# Changes to a nanobody against a Streptomyces regulator

The target is a winged helix-turn-helix transcriptional regulator from an unclassified Streptomyces: MMRSRARDLNVCGVTAAIVVIDGKWKTALLWLLESGPHRPAELRRKLPGLSEKVLTQALREMETDGLVHREVHDVLPLKTVYSLTDFGRDLAEALAPLSDWGHRRLEKLAETETRAGAETEIETEAARSAS

The starting nanobody, numbered sequentially along its chain: EVQLVESGGGLVQPGGSLRLSCAASGRTSWIDGYGWFRQAPGKGRELVASIRIVGDRTYYPDSVEGRFTISRDNAKRMVYLQMNSLRAEDTAVYYCAAGFLFGGPAIYDYWGQGTQVTVSS

Predicted complex (target, then binder):
Amino acid sequence: MMRSRARDLNVCGVTAAIVVIDGKWKTALLWLLESGPHRPAELRRKLPGLSEKVLTQALREMETDGLVHREVHDVLPLKTVYSLTDFGRDLAEALAPLSDWGHRRLEKLAETETRAGAETEIETEAARSAS
Amino acid sequence: EVQLVESGGGLVQPGGSLRLSCAASGRTSWIDGYGWFRQAPGKGRELVASIRIVGDRTYYPDSVEGRFTISRDNAKRMVYLQMNSLRAEDTAVYYCAAGFLFGGPAIYDYWGQGTQVTVSS
């Protein structure tokens, strides 16, 4: 399972990148870890609805993909802290143009919803006025 | 890797105005929105204005609605808070924050160091 993700060399570069951020939570975890190292409890507090089990699995997958580093601080108090690797930070930087493209897509979707909403309100208002 | 630096705080009389500025630098393309927060002594941090990158959509709580205006200049990577009709209860440290959207309220994980606003006669 995890070995197959790490060894799939017969895909295009975009596919190779998308597979490591696949899943509900990994882009949010990249965002948070880019701002600095976090303990798992801090990540859960900032992402309501993220269970400990799901977080643990997502972080393990990201660690296997070389994106995050887990460190156990053996100076008291004993703490597990996650941070981005250099490779993880490189991925976060590479996602910046994709985020710009995504913002443009969201602008297009917002324009469509505004037109549909305005047309619906006009039609509803006209129907009320005629009745 | 986003850095936010606030400026424009100071002492002002009740009824006066101030304009706060926030300079954003670093990898700002990941930011989905900005917010201005304030924290009065002994109180929690409170959102007073937010703006979304998509559509420049704004939000204000009732306590400041009609008095505060958030805006941004994308070319200069600046976020502003225009504060009018200031009251003593607006006295606080004001923070600029940058956040992202993930299916719920914006998550703010980059913060400036804050700028003091004092409203006193």

Every structure and binding effect described here is a computed prediction rather than a measurement.

1. We combine p.Val54Asp, p.Gly55Ala, p.Phe102Gly and p.Ile107Glu, and the design badly underperforms its parent in silico. The parent is always the best design so far, here the starting nanobody. Its Val54 rests on target His103, Leu106 and Glu107, and its Phe102 on target Lys24, Trp25 and Ala28. The variant has no reliable pose, perhaps because it loses a ring and brings an acid near target Glu107.

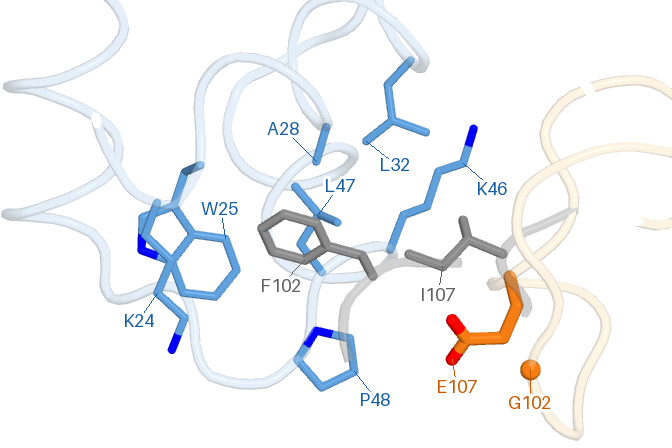
Changes p.Phe102Gly and p.Ile107Glu, overlaid on the parent's pose near target Lys24, Trp25 and Leu47, with old side chains gray, new ones orange and target residues blue. Each close-up shows one of several predicted models, with close polar atoms joined by dashes; some don't hold up in repeat predictions, and the text doesn't count them.

2. With p.Trp30Phe and p.Tyr110Leu, predicted binding is about unchanged, and we keep the parent. Its Trp30, in CDR1, touches target Leu30, Trp31, Leu95 and Ala96 and hydrogen-bonds to the Ala92 backbone. Phe30 retains only target Trp31, while Leu110, in CDR3, keeps target Ser35 but loses Trp31. These losses don't explain the level outcome.

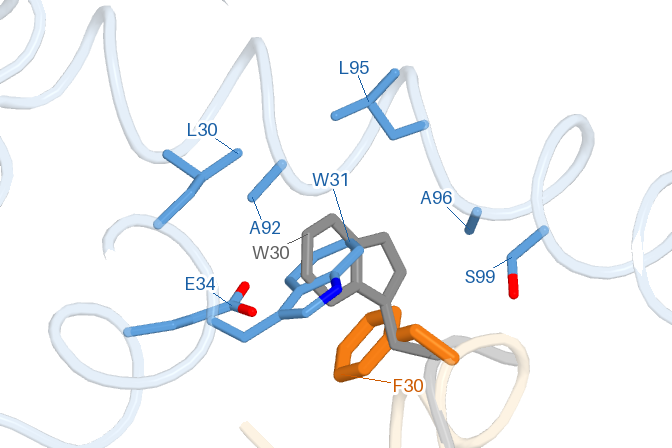
Change p.Trp30Phe beside target Leu30, Trp31 and Leu95.

3. Pairing p.Trp30Asp with p.Phe102Gly is predicted to diminish binding sharply. The binder gives up aromatic rings on separate, largely nonpolar patches, and the model cannot place it with confidence. Burying aspartate near target Leu30 and Leu95 is probably costly.

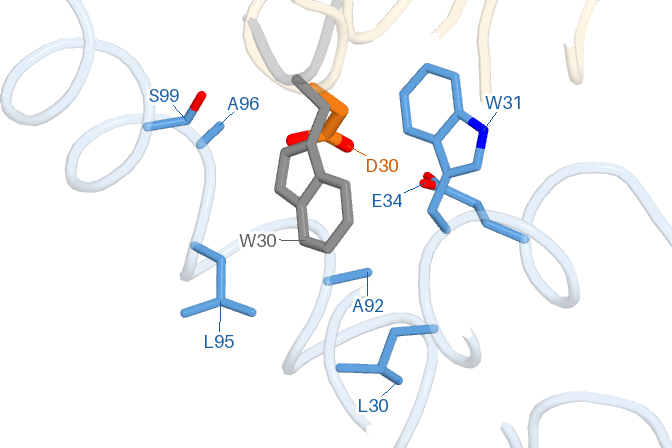
Change p.Trp30Asp, overlaid on the parent's pose near target Leu30, Trp31 and Leu95.

4. A design carrying p.Asp32Tyr, p.Phe100Arg, p.Phe102Tyr and p.Asp109Glu is far less likely to bind, by the model. In the parent, Asp32 hydrogen-bonds to target His103, and Phe100 lies against target Ala28, Trp31 and Leu32. A charge on that greasy patch is a plausible culprit, but with no dependable pose we cannot separate the changes.

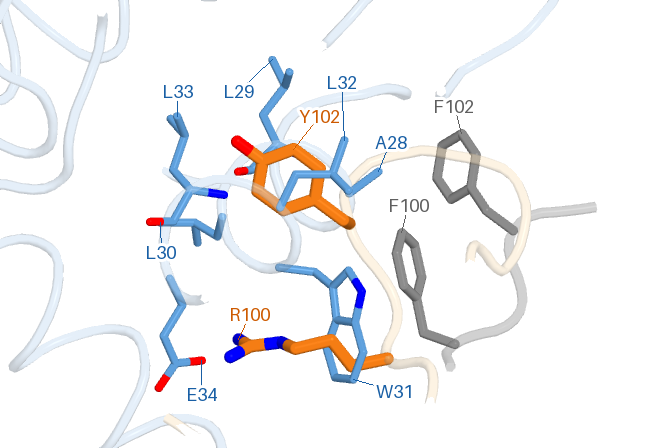
Changes p.Phe102Tyr and p.Phe100Arg, overlaid on the parent's pose near target Ala28, Trp31 and Leu32.

5. Next come p.Ser29Asp, p.Trp30Asp, p.Phe102Tyr and p.Asp109Glu, which together underperform heavily in silico. The parent's Ser29 hydrogen-bonds to target Asp100, which an aspartate would likely repel. Position 30 again trades its ring for a charge, and no convincing pose emerges.

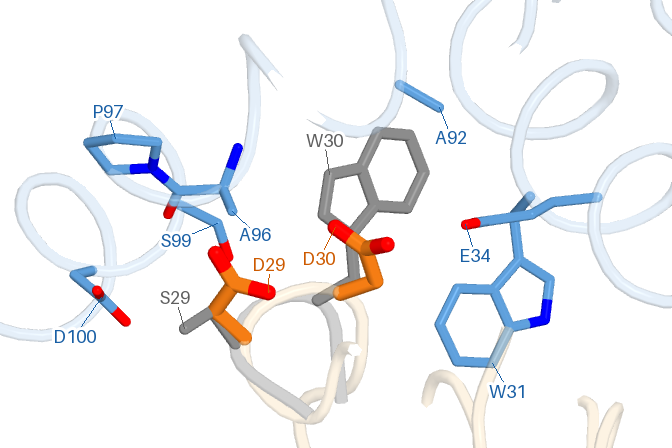
Changes p.Trp30Asp and p.Ser29Asp, overlaid on the parent's pose near target Trp31, Ala96 and Asp100.

6. The changes p.Ile31Leu and p.Phe100Glu are predicted to diminish binding greatly, leaving the pose uncertain. Binder Ile31 only grazes the target, so suspicion falls on Glu100. A carboxylate is a poor substitute for a ring against target Ala28, Trp31 and Leu32.

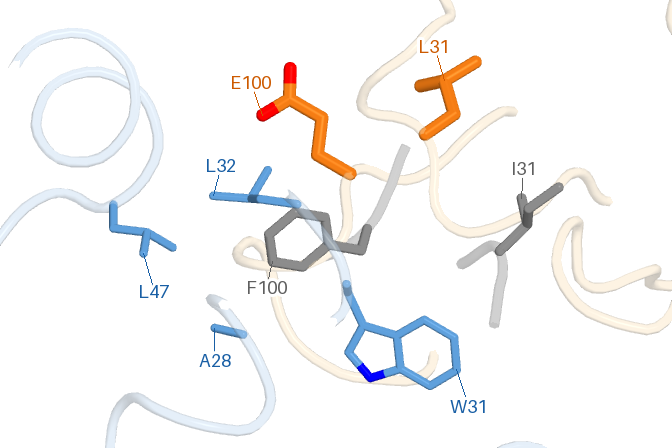
Changes p.Phe100Glu and p.Ile31Leu near target Ala28, Trp31 and Leu32.

7. With p.Asp32Val, p.Ala98Pro, p.Gly99Arg and p.Tyr110Ser, the model finds binding much less likely. It settles on no pose. Valine cannot make Asp32's hydrogen bond to target His103, and serine lacks the ring that Tyr110 lays on target Trp31 and Ser35. Proline and arginine may also distort the base of CDR3.

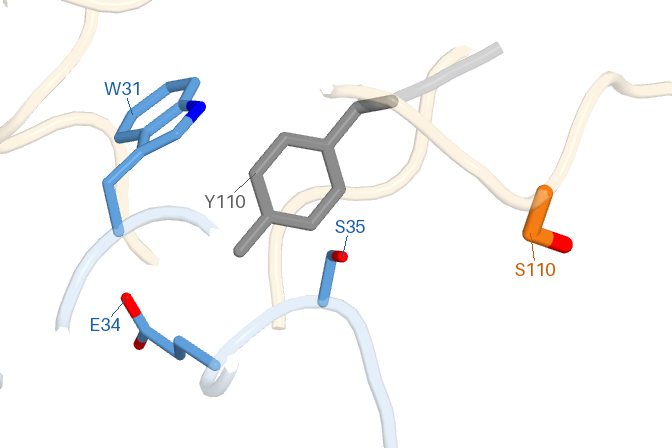
Change p.Tyr110Ser, overlaid on the parent's pose near target Trp31, Glu34 and Ser35.

8. Combining p.Trp30Gly and p.Asp109Glu gives a design that underperforms by a wide margin in silico, with no trustworthy pose. Glycine leaves nothing to cover target Leu30 and Leu95. Glutamate keeps Asp109's charge, but its extra length may upset the hydrogen bond to target Ser35 and the salt bridge to target Lys46.

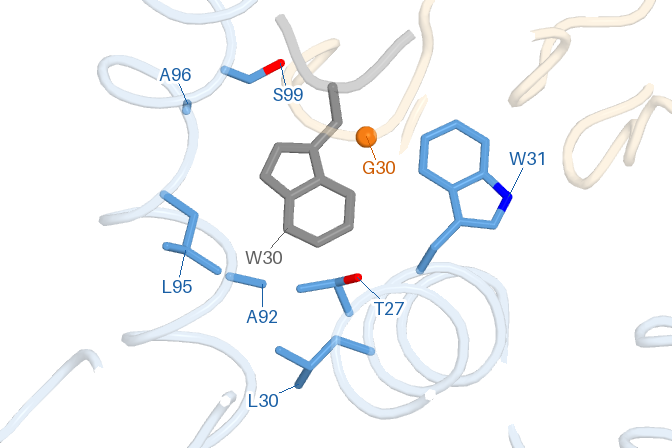
Change p.Trp30Gly, overlaid on the parent's pose near target Leu30, Trp31 and Leu95.

9. Together, p.Arg27Met and p.Phe100Asp are predicted to diminish binding severely. The parent's Arg27 forms salt bridges with target Glu34 and Glu93, which neutral methionine cannot do. Position 100 again puts a charge on a nonpolar surface. Either could explain why the model finds no firm pose.

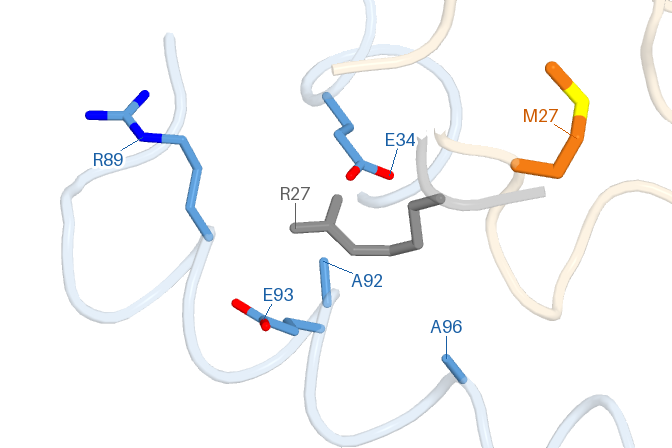
Change p.Arg27Met, overlaid on the parent's pose near target Glu34 and Glu93.

10. The set p.Arg27Gly, p.Ser29Leu, p.Val54Ile and p.Gly99Gln leaves the binder far less likely to bind, by the model. Its placement is unresolved. Losing Arg27's salt bridges and the Ser29 hydroxyl may contribute, as may crowding from Gln99 near target Trp31.

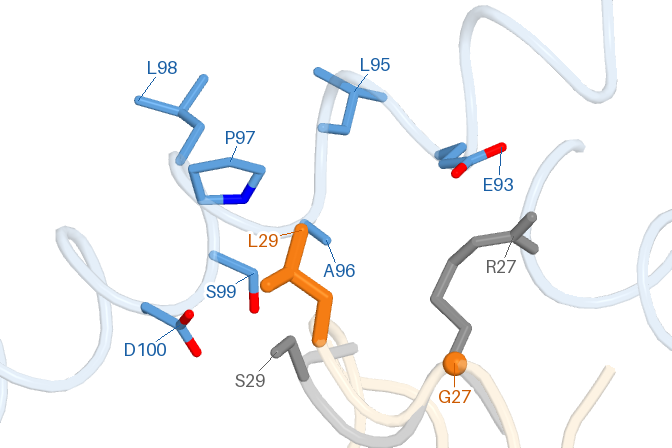
Changes p.Ser29Leu and p.Arg27Gly, overlaid on the parent's pose near target Glu93, Ala96 and Asp100.

11. Now take p.Ser29Gly, p.Asp32Asn, p.Gly55Met and p.Asp109Gln: in silico, they underperform drastically. Neutral Gln109 cannot form a salt bridge with target Lys46, and replacing Gly55 could disturb the binder's backbone hydrogen bond to target Glu107. Lacking a credible pose, we keep the starting nanobody as the parent.

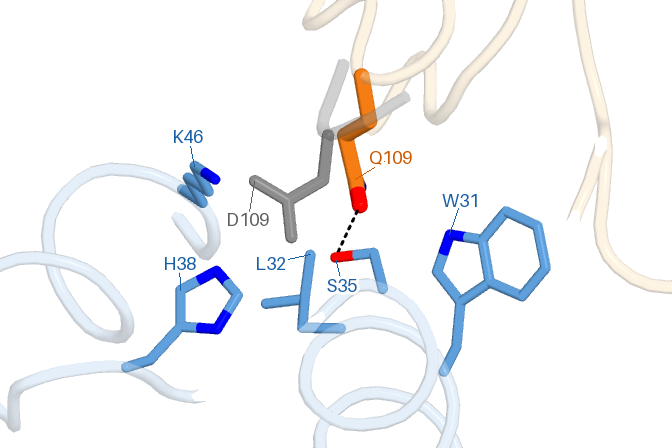
Change p.Asp109Gln near target Ser35, His38 and Lys46.

12. The pair p.Trp30Phe and p.Pro105Thr is predicted to boost binding, and both changes carry forward. The pose shifts. Phe30 gives up target Leu30 and the hydrogen bond to Ala92, but touches target Trp31, Glu34, Ala92, Leu95 and Ala96, while binder Phe102 gains target Leu47. Position 105 makes no lasting contact before or after, though removing proline may relax CDR3. Since Phe30 brought no gain in design 2, its companion changes seem to matter.

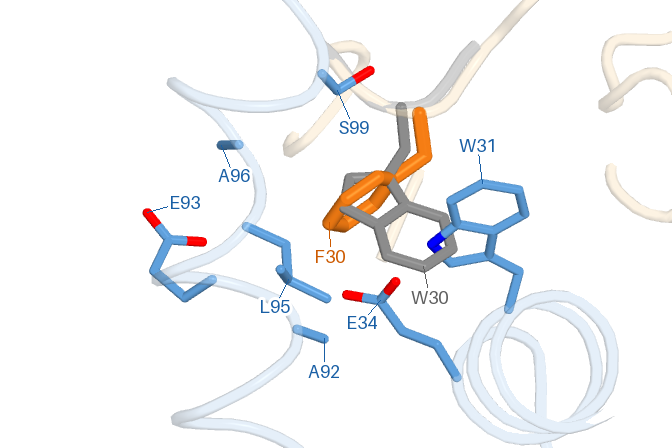
Change p.Trp30Phe beside target Trp31, Glu34, Ala92 and Leu95.

13. Adding p.Ser29Phe, p.Ile53Met, p.Gly55Lys and p.Arg57Lys yields a design that outperforms in silico and becomes the parent. The pose shifts again. Position 29 leaves target Ala96 and Ser99 to lay its new ring on Trp31 and Glu34, and binder Arg27 gains a salt bridge with target Asp90. In CDR2, Met53 turns a glancing contact with target His103 into packing. Lys55 keeps the backbone hydrogen bond to target Glu107 and now lies against that acid, while Lys57 merely brushes target Glu121. Closer packing probably helps, but no single change can take the credit.

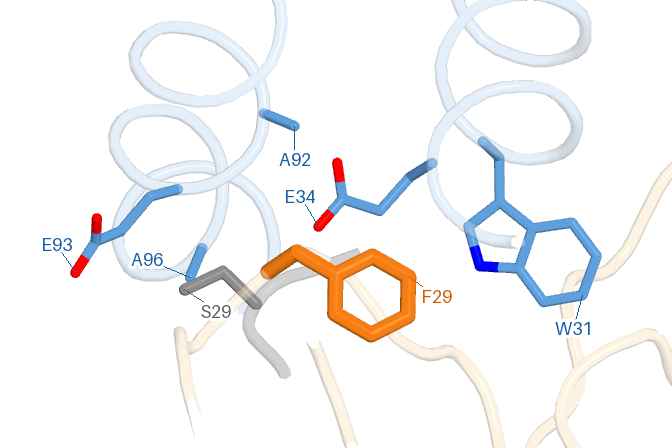
Change p.Ser29Phe near target Trp31 and Glu34, with the old binder overlaid on the new pose.

14. With p.Thr105Tyr and p.Tyr110Met, the binder is more likely to bind, by the model, and we carry both forward. Thr105 only skims target Thr124, whereas Tyr105 packs against target Pro48 and Arg128, both good partners for an aromatic face. Met110 keeps target Glu34 and Ser35 but gives up Tyr110's backbone-directed hydrogen bonds and its contact with target Trp31. The new packing at 105 may outweigh that loss, though neither change is tested alone.

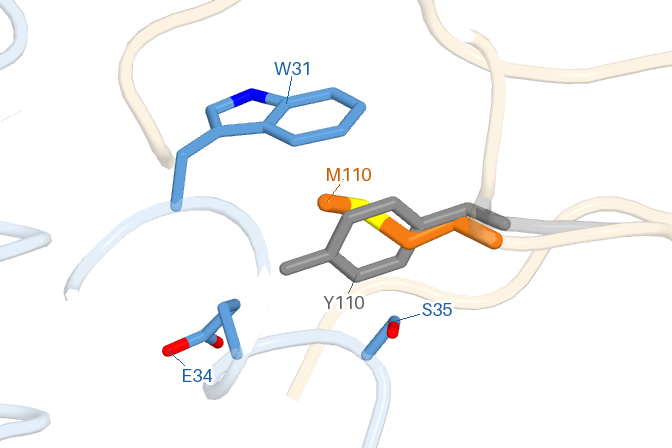
Change p.Tyr110Met beside target Trp31, Glu34 and Ser35.

15. The changes p.Phe29Ile and p.Phe100Tyr perform about as well as the parent in silico, and are not retained. Ile29 keeps target Glu34 and Ala92 but loses Trp31. Tyr100 preserves the packing on target Ala28 and Trp31 and adds hydrogen bonds to Thr27 and the Ala28 backbone. Binder Asp109 also gains a hydrogen bond to target His38. The gains and the loss may cancel.

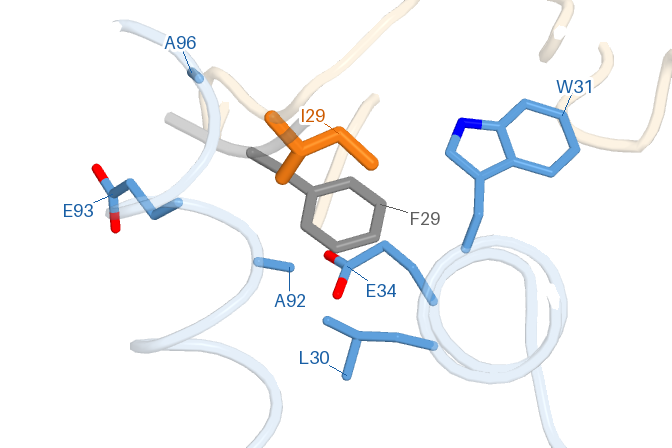
Change p.Phe29Ile beside target Trp31, Glu34 and Ala92.

16. Making p.Phe30Trp and p.Met110Val is predicted to diminish binding steeply, so the parent stays. Phe30 touches target Leu30, Trp31, Ala92 and Leu95, with a backbone hydrogen bond to Trp31, whereas Trp30 keeps only the Trp31 packing. Shorter Val110 loses target Glu34 and scarcely reaches Ser35. Tryptophan fits at position 30 in the starting design, so the shifted pose or neighboring Phe29 may now leave it too little room.

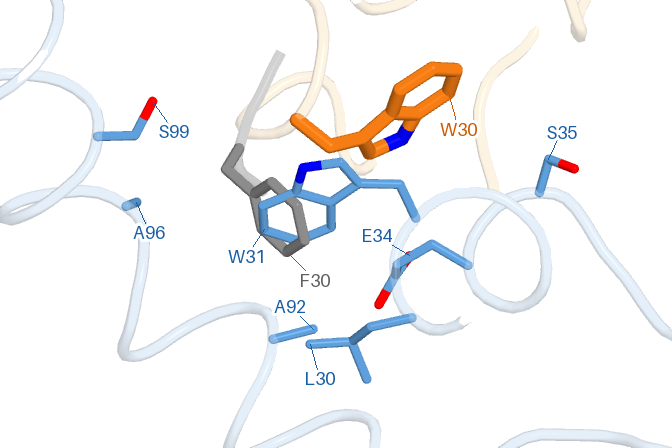
Change p.Phe30Trp beside target Leu30, Trp31 and Ala92.

Design 14 is the best overall, far outperforming the start in silico, with a confidently modelled interface. It carries p.Ser29Phe, p.Trp30Phe, p.Ile53Met, p.Gly55Lys, p.Arg57Lys, p.Pro105Tyr and p.Tyr110Met.

Its sequence is: EVQLVESGGGLVQPGGSLRLSCAASGRTFFIDGYGWFRQAPGKGRELVASIRMVKDKTYYPDSVEGRFTISRDNAKRMVYLQMNSLRAEDTAVYYCAAGFLFGGYAIYDMWGQGTQVTVSS

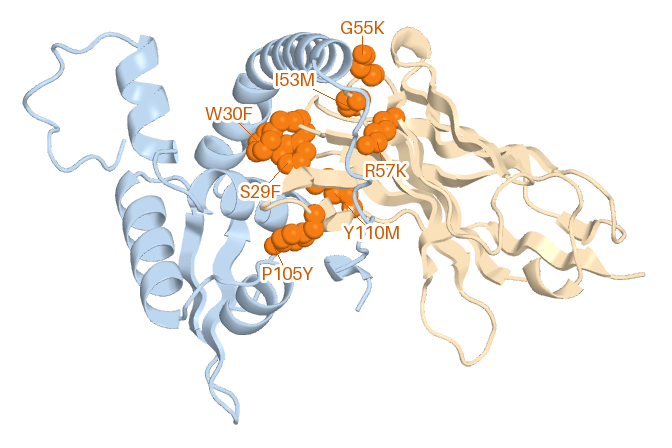
The whole final complex, with the target pale blue, the binder pale orange and side chains that differ from the start as orange spheres.

So what does this target want? The predictions favor nonpolar cover around its Trp31, supplied by binder Phe29, Phe30 and Phe100, with Tyr100 tolerated alongside Ile29. They favor rings at binder 102, against target Lys24, Trp25, Ala28 and Leu47, and at 105, against target Pro48 and Arg128. Binder Met53 and Val54 pack on target His103, and a side chain as long as methionine at 110 reaches target Glu34 and Ser35.

Around that core, the favored design keeps polar partners: binder Asp32 for target His103, Asp109 for Ser35 and Lys46, Arg27 near Glu93, and Lys55 against Glu107. Binder Arg52 also forms a salt bridge with Glu125 in the target's tail, though no design changes it.

The predictions argue against charges at binder 30 or 100, glycine at 30 or 102, and Trp30 with Val110 in the later pose. Because every design combines changes, these preferences remain inferences.